Target, an HTH hxlR-type domain-containing protein from Alphaproteobacteria (possibly one domain of it): MTMQDGKTRFPEGHLTCPVRRTLSVISGKWTLLILHELMVQPRRFNALKRDLNGISQRLLTAQLKAMVEEGLVHREVHDVVPPHVEYSLTAKGHSLKPVIDALEAWGAAEIAAEPAG

Starting nanobody (VHH): DVQLVESGGGLVNPGGSLRLSCAASGRTSSGNARGWFRQAPGKEREFVVAITTSGRTVDAVSLEGRFTISRDNAKNTVYLQINSLRPEDTAVYYCASGFLDDDTDEFLAEYVDYWGQGTLVTVSS

In silico complex, binder last:
Amino acid sequence: MTMQDGKTRFPEGHLTCPVRRTLSVISGKWTLLILHELMVQPRRFNALKRDLNGISQRLLTAQLKAMVEEGLVHREVHDVVPPHVEYSLTAKGHSLKPVIDALEAWGAAEIAAEPAG
Amino acid sequence: DVQLVESGGGLVNPGGSLRLSCAASGRTSSGNARGWFRQAPGKEREFVVAITTSGRTVDAVSLEGRFTISRDNAKNTVYLQINSLRPEDTAVYYCASGFLDDDTDEFLAEYVDYWGQGTLVTVSS
């Protein structure tokens, strides 16, 4: 994406800008953090809530619903004993791994550069 | 870990009543609510009733108050009283422990940490 010097690589304003398209799918920190957690393994709701310290139950419910609707997350009801509900990444959700990895790498470098308290 | 064990299911006539029990064993240290769900053959599990740690009760409006929850903290047990039983109440009844949403009074299946194994209630036709 090239946004400088008055002319973009993607005419019709910003509708074809790849970065803006990606942000329309993964906006907000909780979307990315949920993706990060689900990259490891499928999770039950309350496990996600515990691991995502600071998210409210209402917000996690809304975020997961939106991610299912966007095709990033799959919600499965396991009709076994005991029955349970799990969230997992779809193929589309897994395809964001390079993005999540880049975020993690950049953040780790920032943390390592912080002065010892 | 927590184990939940339901009892009291069985065959009843229409118009009858039944009381289910759910005893919790182990340390019940998570969640703010205990409750009951049910699942009829071929249908999704649905919320019936819950009681919070403060003693507040929430029930599914569609059940018209026929389902009442109570608890005995000394026995770590919750009870489901089912009155005016109808054939459509035939289902496996599951007790549950988890997190009721204080703002919406919702106790969705995904908010449940621990489920019992279920007890079958059959209402004859």

The target site comprises helix residues F45, N46, R50, Q57, R58, T61 and K65, strand residues R75, V85 and Y87, and loop residues R44 and D79 to P83. Numbering is sequential along each chain, with no antibody scheme applied. All structures and outcomes are computational predictions, not measurements. Each variant carries one mutation and is compared with the incumbent, the best design so far.

The first variant changes A to E at position 109, in CDR3 of the starting nanobody, which has no reliably modelled binding mode. Predicted affinity rises sharply, and this variant becomes the incumbent. E109 forms a salt bridge with target R75 and lies against target V85, so charge pairing plausibly helps settle the loop on this basic site.

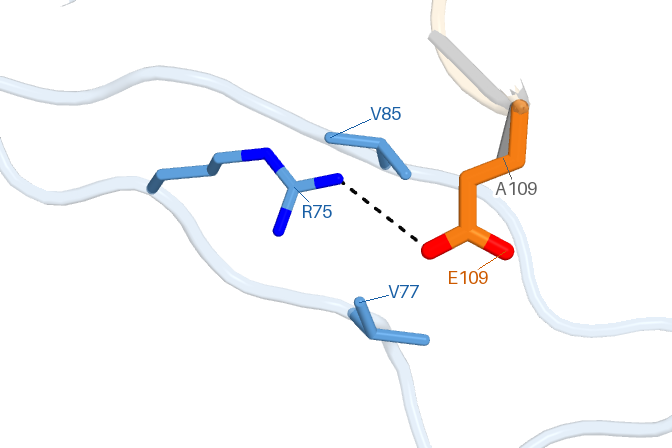
A to E at position 109 near target R75, V77 and V85, with the old side chain gray, the new one orange and target residues blue. The close-ups each come from a single predicted structure, whose polar contacts are dashed; the text follows the consensus of the predictions, so the two can differ.

V to T at position 112 alters a CDR3 residue whose backbone hydrogen-bonds to target R44. The modelled interaction gets weaker. T112 keeps that bond, but binder D113 loses its own backbone bond to R44, while binder Y94 gains contact with target V81 and binder D103 with target R58. These mixed changes do not clearly explain the decline.

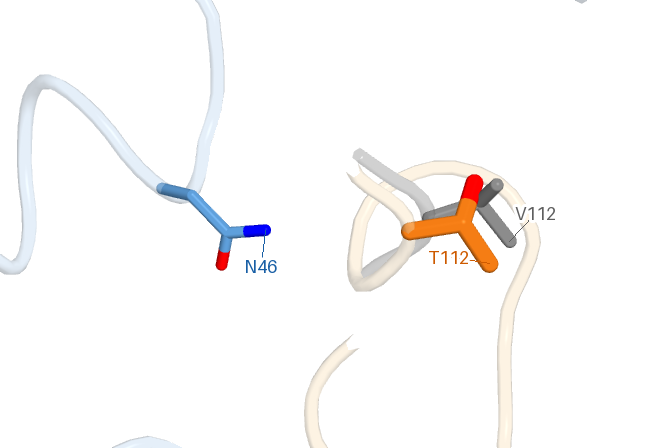
V to T at position 112, with target N46.

Binder Y111, in CDR3, rests against target F45 and Q57, hydrogen-bonds to T61 and makes a backbone bond to N46. With Y to W at position 111, predicted affinity is essentially unchanged, and the incumbent stays. W111 retains these contacts and also packs against T61, suggesting that indole can stand in for phenol. Elsewhere, binder D101 gains a salt bridge to target R58, and binder E110 loses a hydrogen bond to target Y87.

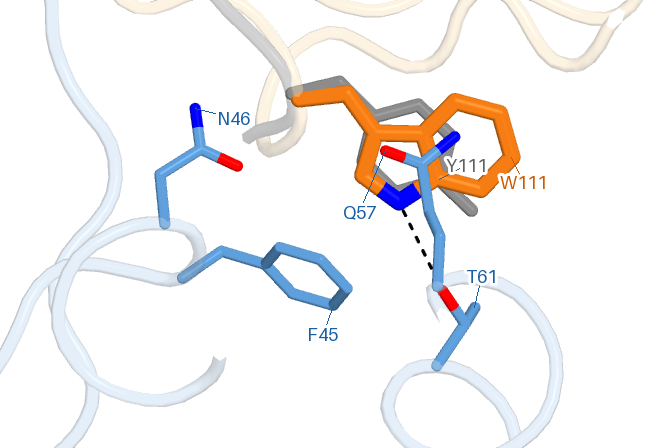
Y to W at position 111, with target F45, N46, Q57 and T61.

Y to F at position 111 keeps the ring that meets target F45 and Q57 but removes its hydroxyl. This variant is far inferior by the score and cannot be docked with confidence. The hydrogen bond to target T61, which both tyrosine and tryptophan supply, appears to matter.

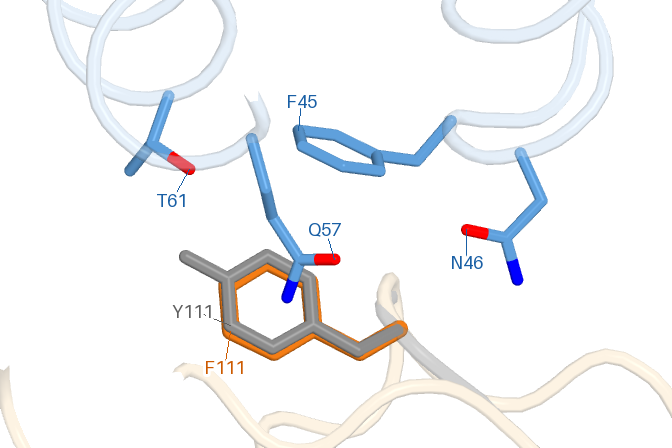
Y to F at position 111, with target F45, N46, Q57 and T61.

D to W at position 103 replaces a CDR3 residue that only grazes target R58. The calculation strongly disfavors it, and no dependable complex emerges. Such a light contact does not explain the loss, though a bulky ring may disturb the loop or forfeit attraction to the arginine.

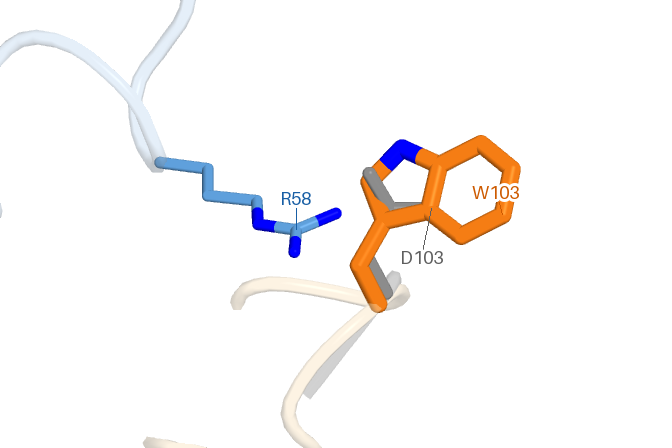
D to W at position 103, overlaid on the incumbent's pose, with target R58.

Binder F99, also in CDR3, leans on target N46 and bonds through its backbone to Q57. Changing F to D at position 99 is predicted to diminish binding greatly. The placement becomes uncertain, perhaps because a small charged side chain cannot replace the ring's packing in this incumbent.

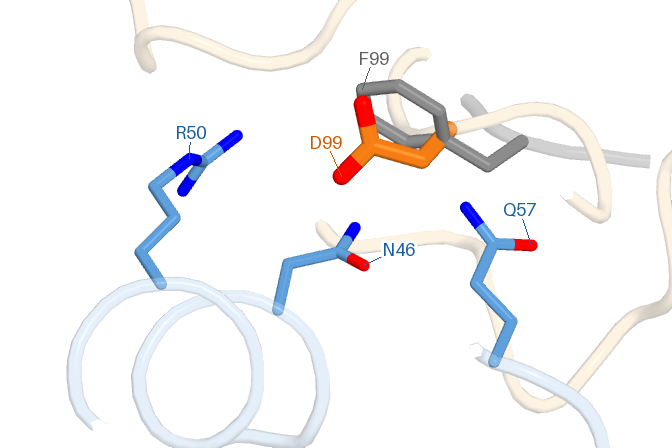
F to D at position 99, with target N46, R50 and Q57.

E to G at position 110 removes a CDR3 side chain that touches target F45 and V85, salt-bridges to R75 and hydrogen-bonds to Y87. Predicted affinity falls steeply, leaving no well-defined binding mode. Glycine offers none of these side-chain interactions and may also loosen the loop.

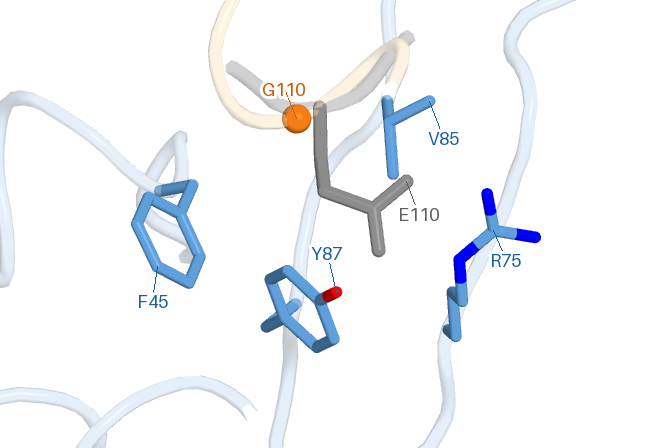
E to G at position 110, overlaid on the incumbent's pose, with target F45, R75, V85 and Y87.

Y to D at position 111 puts a carboxylate where the ring contacts target F45, Q57 and T61. The modelled interaction gets much weaker, and the nanobody has no trustworthy placement. Aspartate is probably too short to reach T61 and too polar to pack against F45.

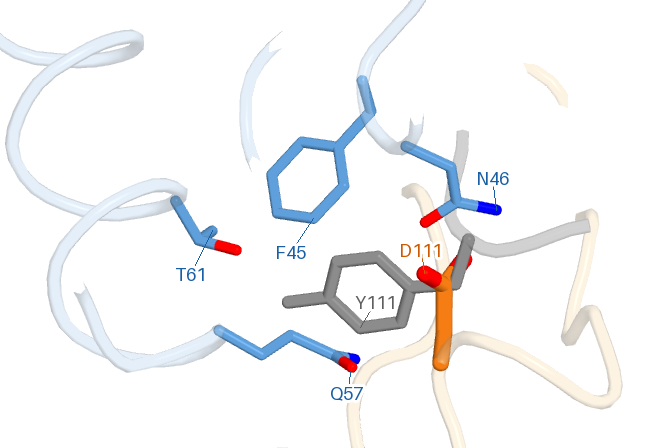
Y to D at position 111, with target F45, N46, Q57 and T61.

F to N at position 99 substitutes a neutral amide for the ring lying on target N46. The result is far inferior by the score, with no convincing pose. Since asparagine fares like aspartate here, loss of the ring is a likelier cause than added charge.

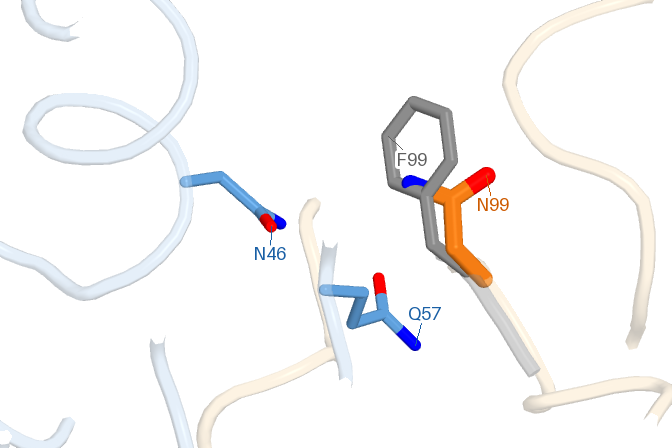
F to N at position 99, with target N46 and Q57.

F to H at position 99 offers target N46 a smaller, more polar ring. Predicted affinity falls, though less than with aspartate or asparagine. H99 preserves the backbone bond to target Q57, but neither it nor binder D113 now packs against N46. This incumbent seems to depend on close packing around that residue.

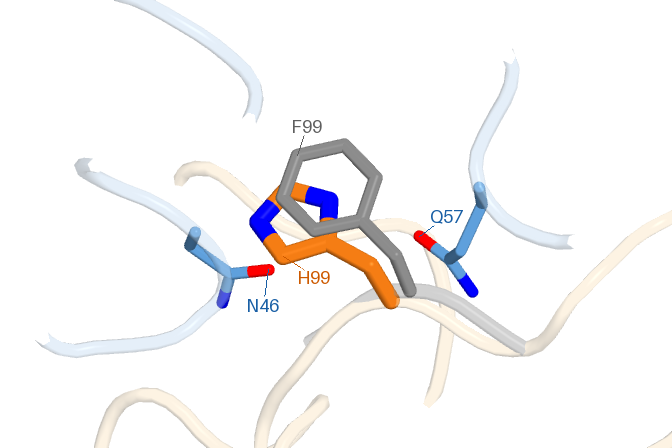
F to H at position 99, with target N46 and Q57.

Binder D113, in CDR3, packs against and hydrogen-bonds to target N46, and its backbone bonds to R44. D to L at position 113 is heavily disfavored by the calculation, which finds no reliable complex. Leucine's side chain cannot hydrogen-bond to N46, a likely reason.

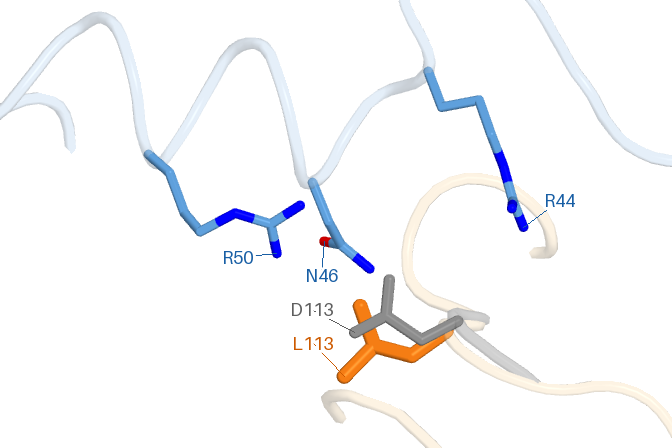
D to L at position 113, overlaid on the incumbent's pose, with target R44, N46 and R50.

Y to L at position 111 makes the side chain facing target F45, Q57 and T61 aliphatic. Predicted affinity drops markedly, and the binding mode is left unresolved. Hydrophobicity alone seems insufficient, as leucine has neither a flat ring nor a donor for T61.

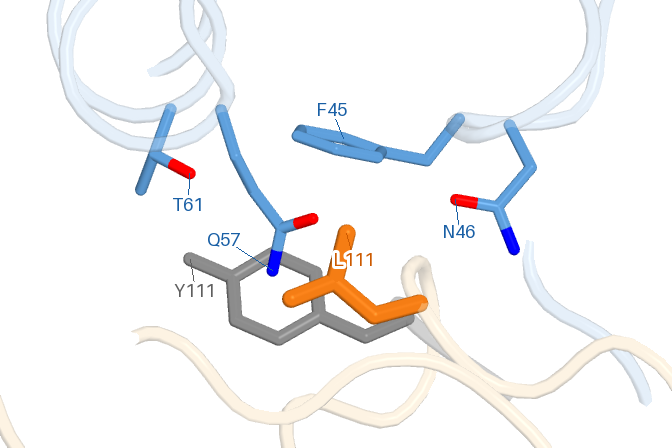
Y to L at position 111, overlaid on the incumbent's pose, with target F45, N46, Q57 and T61.

D to Q at position 113 lengthens and neutralizes the hydrogen-bonding partner of target N46. The modelled interaction gets far weaker, with no credible docking. Glutamine can still form hydrogen bonds, so aspartate's short reach or its charge near target R44 and R50 probably matters too.

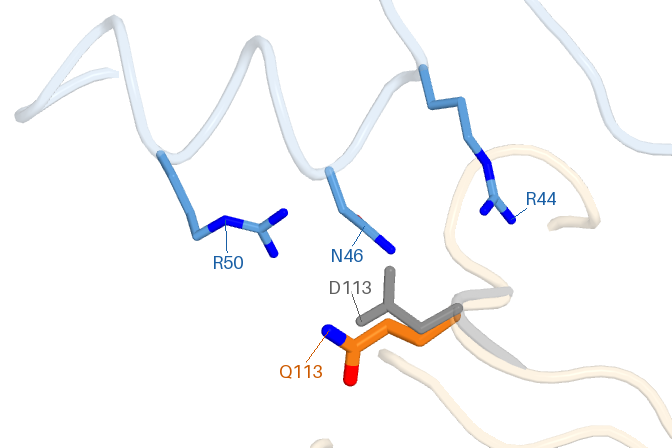
D to Q at position 113, overlaid on the incumbent's pose, with target R44, N46 and R50.

E to A at position 110 trims the side chain engaging target F45, R75, V85 and Y87 to a methyl group. This is predicted to diminish binding severely, and no pose is well supported. Alanine is less flexible than glycine yet fares similarly, which points to the glutamate's own interactions.

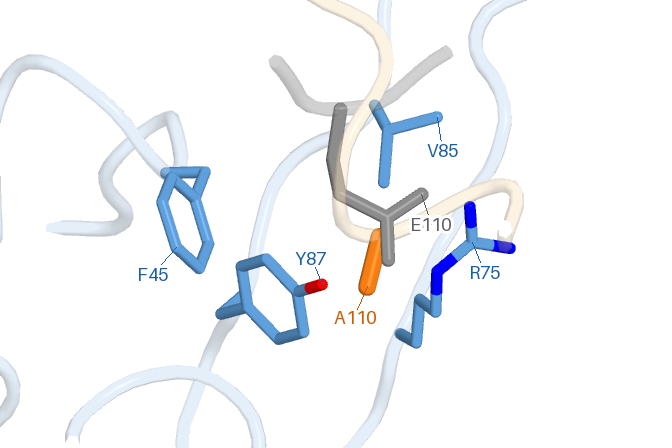
E to A at position 110, with target F45, R75, V85 and Y87.

T to V at position 104 swaps a hydroxyl for a methyl in a CDR3 residue with no persistent target contact. The mutation is predicted to boost binding greatly and joins E109 in the incumbent. V104 packs against target Q57. Binder D101 now packs there too and makes a backbone bond to Q57, binder D103 gains a backbone bond to target R58, and binder F99 no longer rests on target N46. The nonpolar side chain appears to seat this stretch of loop against the helix.

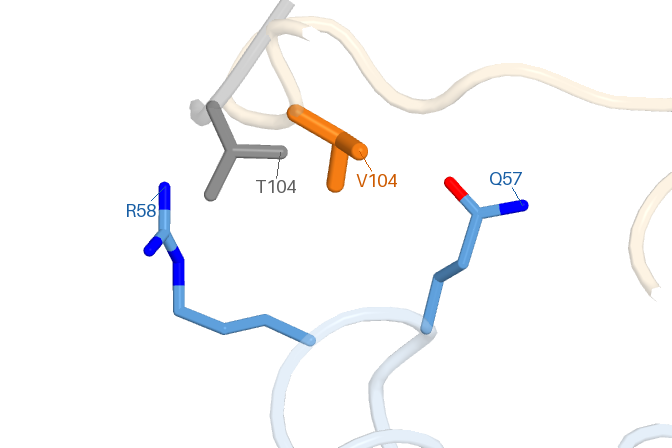
T to V at position 104, with target Q57 and R58.

V to F at position 112 enlarges the residue whose backbone bonds to target R44. The variant is superior by the score and becomes the incumbent. F112 itself only brushes target R44 and N46. In the framework, however, binder Q39 gains a hydrogen bond to target D79, and binder R45 gains a salt bridge to D79 and a bond to the backbone of target V80. Binder R45 loses its packing on target P83, binder W115 its bond to the P83 backbone, and binder D103 a salt bridge to target R58. The benefit is probably indirect, arising from a shift of the framework against the target loop.

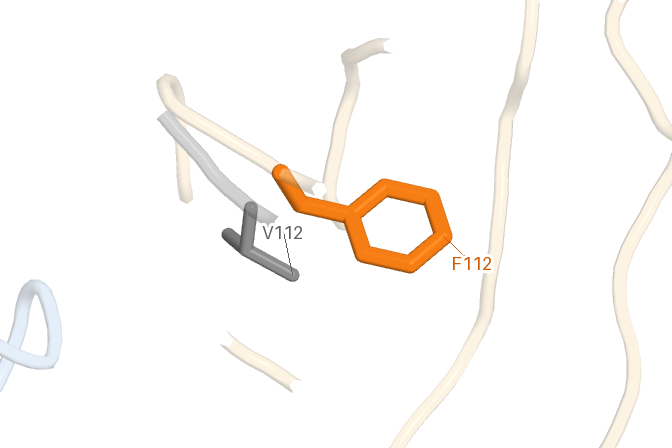
V to F at position 112, with no target residue close enough to be drawn.

D to Y at position 103 replaces a residue that now packs against target R58. Predicted affinity falls substantially. The nanobody adopts a different pose, with Y103 against target L64, K65, R75 and Y87 and bonded through its backbone to Y87. Together with the tryptophan variant, this suggests that a large aromatic here is incompatible with the incumbent's arrangement.

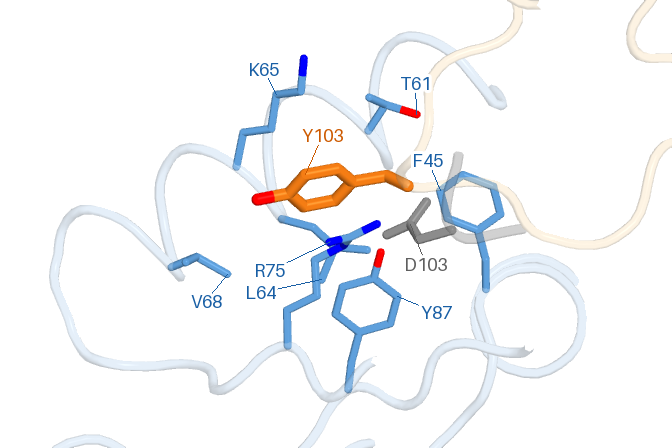
D to Y at position 103, with the incumbent overlaid on the variant's pose and target F45, T61, L64, K65, V68, R75 and Y87 drawn.

F to N at position 99 is now tested in the current incumbent, where F99 contacts the target only through its backbone bond to Q57. The modelled interaction is about as strong as before, so the incumbent is retained. N99 keeps that bond. The same mutation was very costly earlier, and the ring has presumably become dispensable now that it no longer packs on target N46 and other contacts hold the loop.

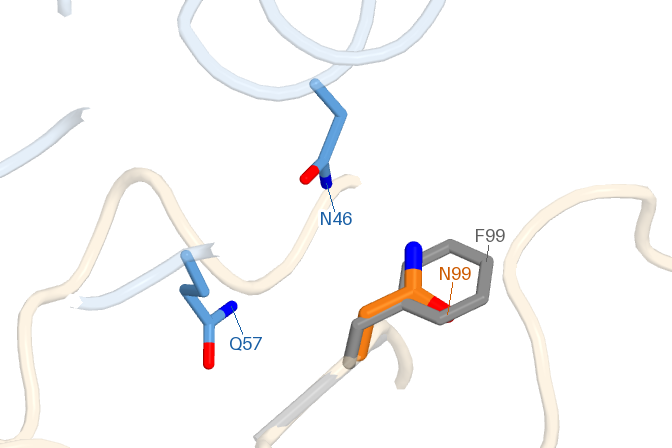
F to N at position 99 in the nanobody carrying V104, E109 and F112, with target N46 and Q57.

The best design overall combines A to E at position 109, T to V at position 104 and V to F at position 112. It is far superior to the start by the score, and its interface is predicted with confidence.

Final nanobody: DVQLVESGGGLVNPGGSLRLSCAASGRTSSGNARGWFRQAPGKEREFVVAITTSGRTVDAVSLEGRFTISRDNAKNTVYLQINSLRPEDTAVYYCASGFLDDDVDEFLEEYFDYWGQGTLVTVSS

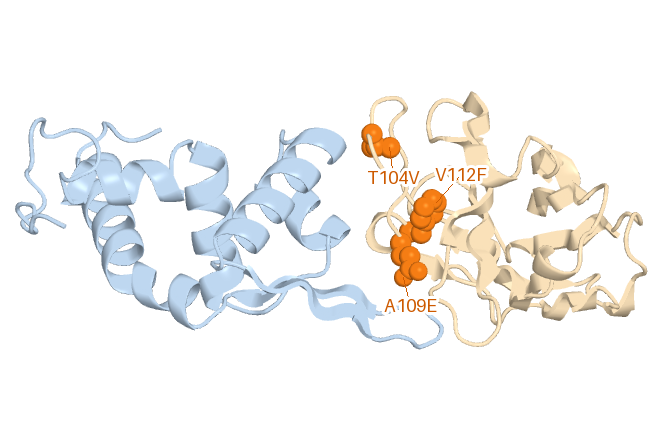
The final complex, with the target pale blue, the binder pale orange and side chains that differ from the start as orange spheres.

The predictions favor an acidic CDR3 with precisely placed anchors. Binder position 110 needs glutamate to engage target F45, R75, V85 and Y87. Position 111 needs a large aromatic with a hydrogen-bond donor for target T61, either tyrosine or tryptophan, and position 113 suits aspartate beside target N46. Valine is favored over threonine at position 104, against target Q57, and phenylalanine over valine or threonine at position 112. Glutamate is favored over alanine at position 109, although in the final model it lies against target P83 and no longer pairs with R75.

Around these anchors, binder D105 and E106 form salt bridges with target R58 and K65, respectively, and framework Q39, R45, Y94 and W115 hold the target loop from D79 to P83. None of these residues was varied. The calculation disfavors large aromatics at binder position 103, truncation at 110, loss of the ring or donor at 111, and leucine or glutamine at 113. It also disfavors replacing binder F99 while that ring packs on target N46, though asparagine is tolerated in the final design.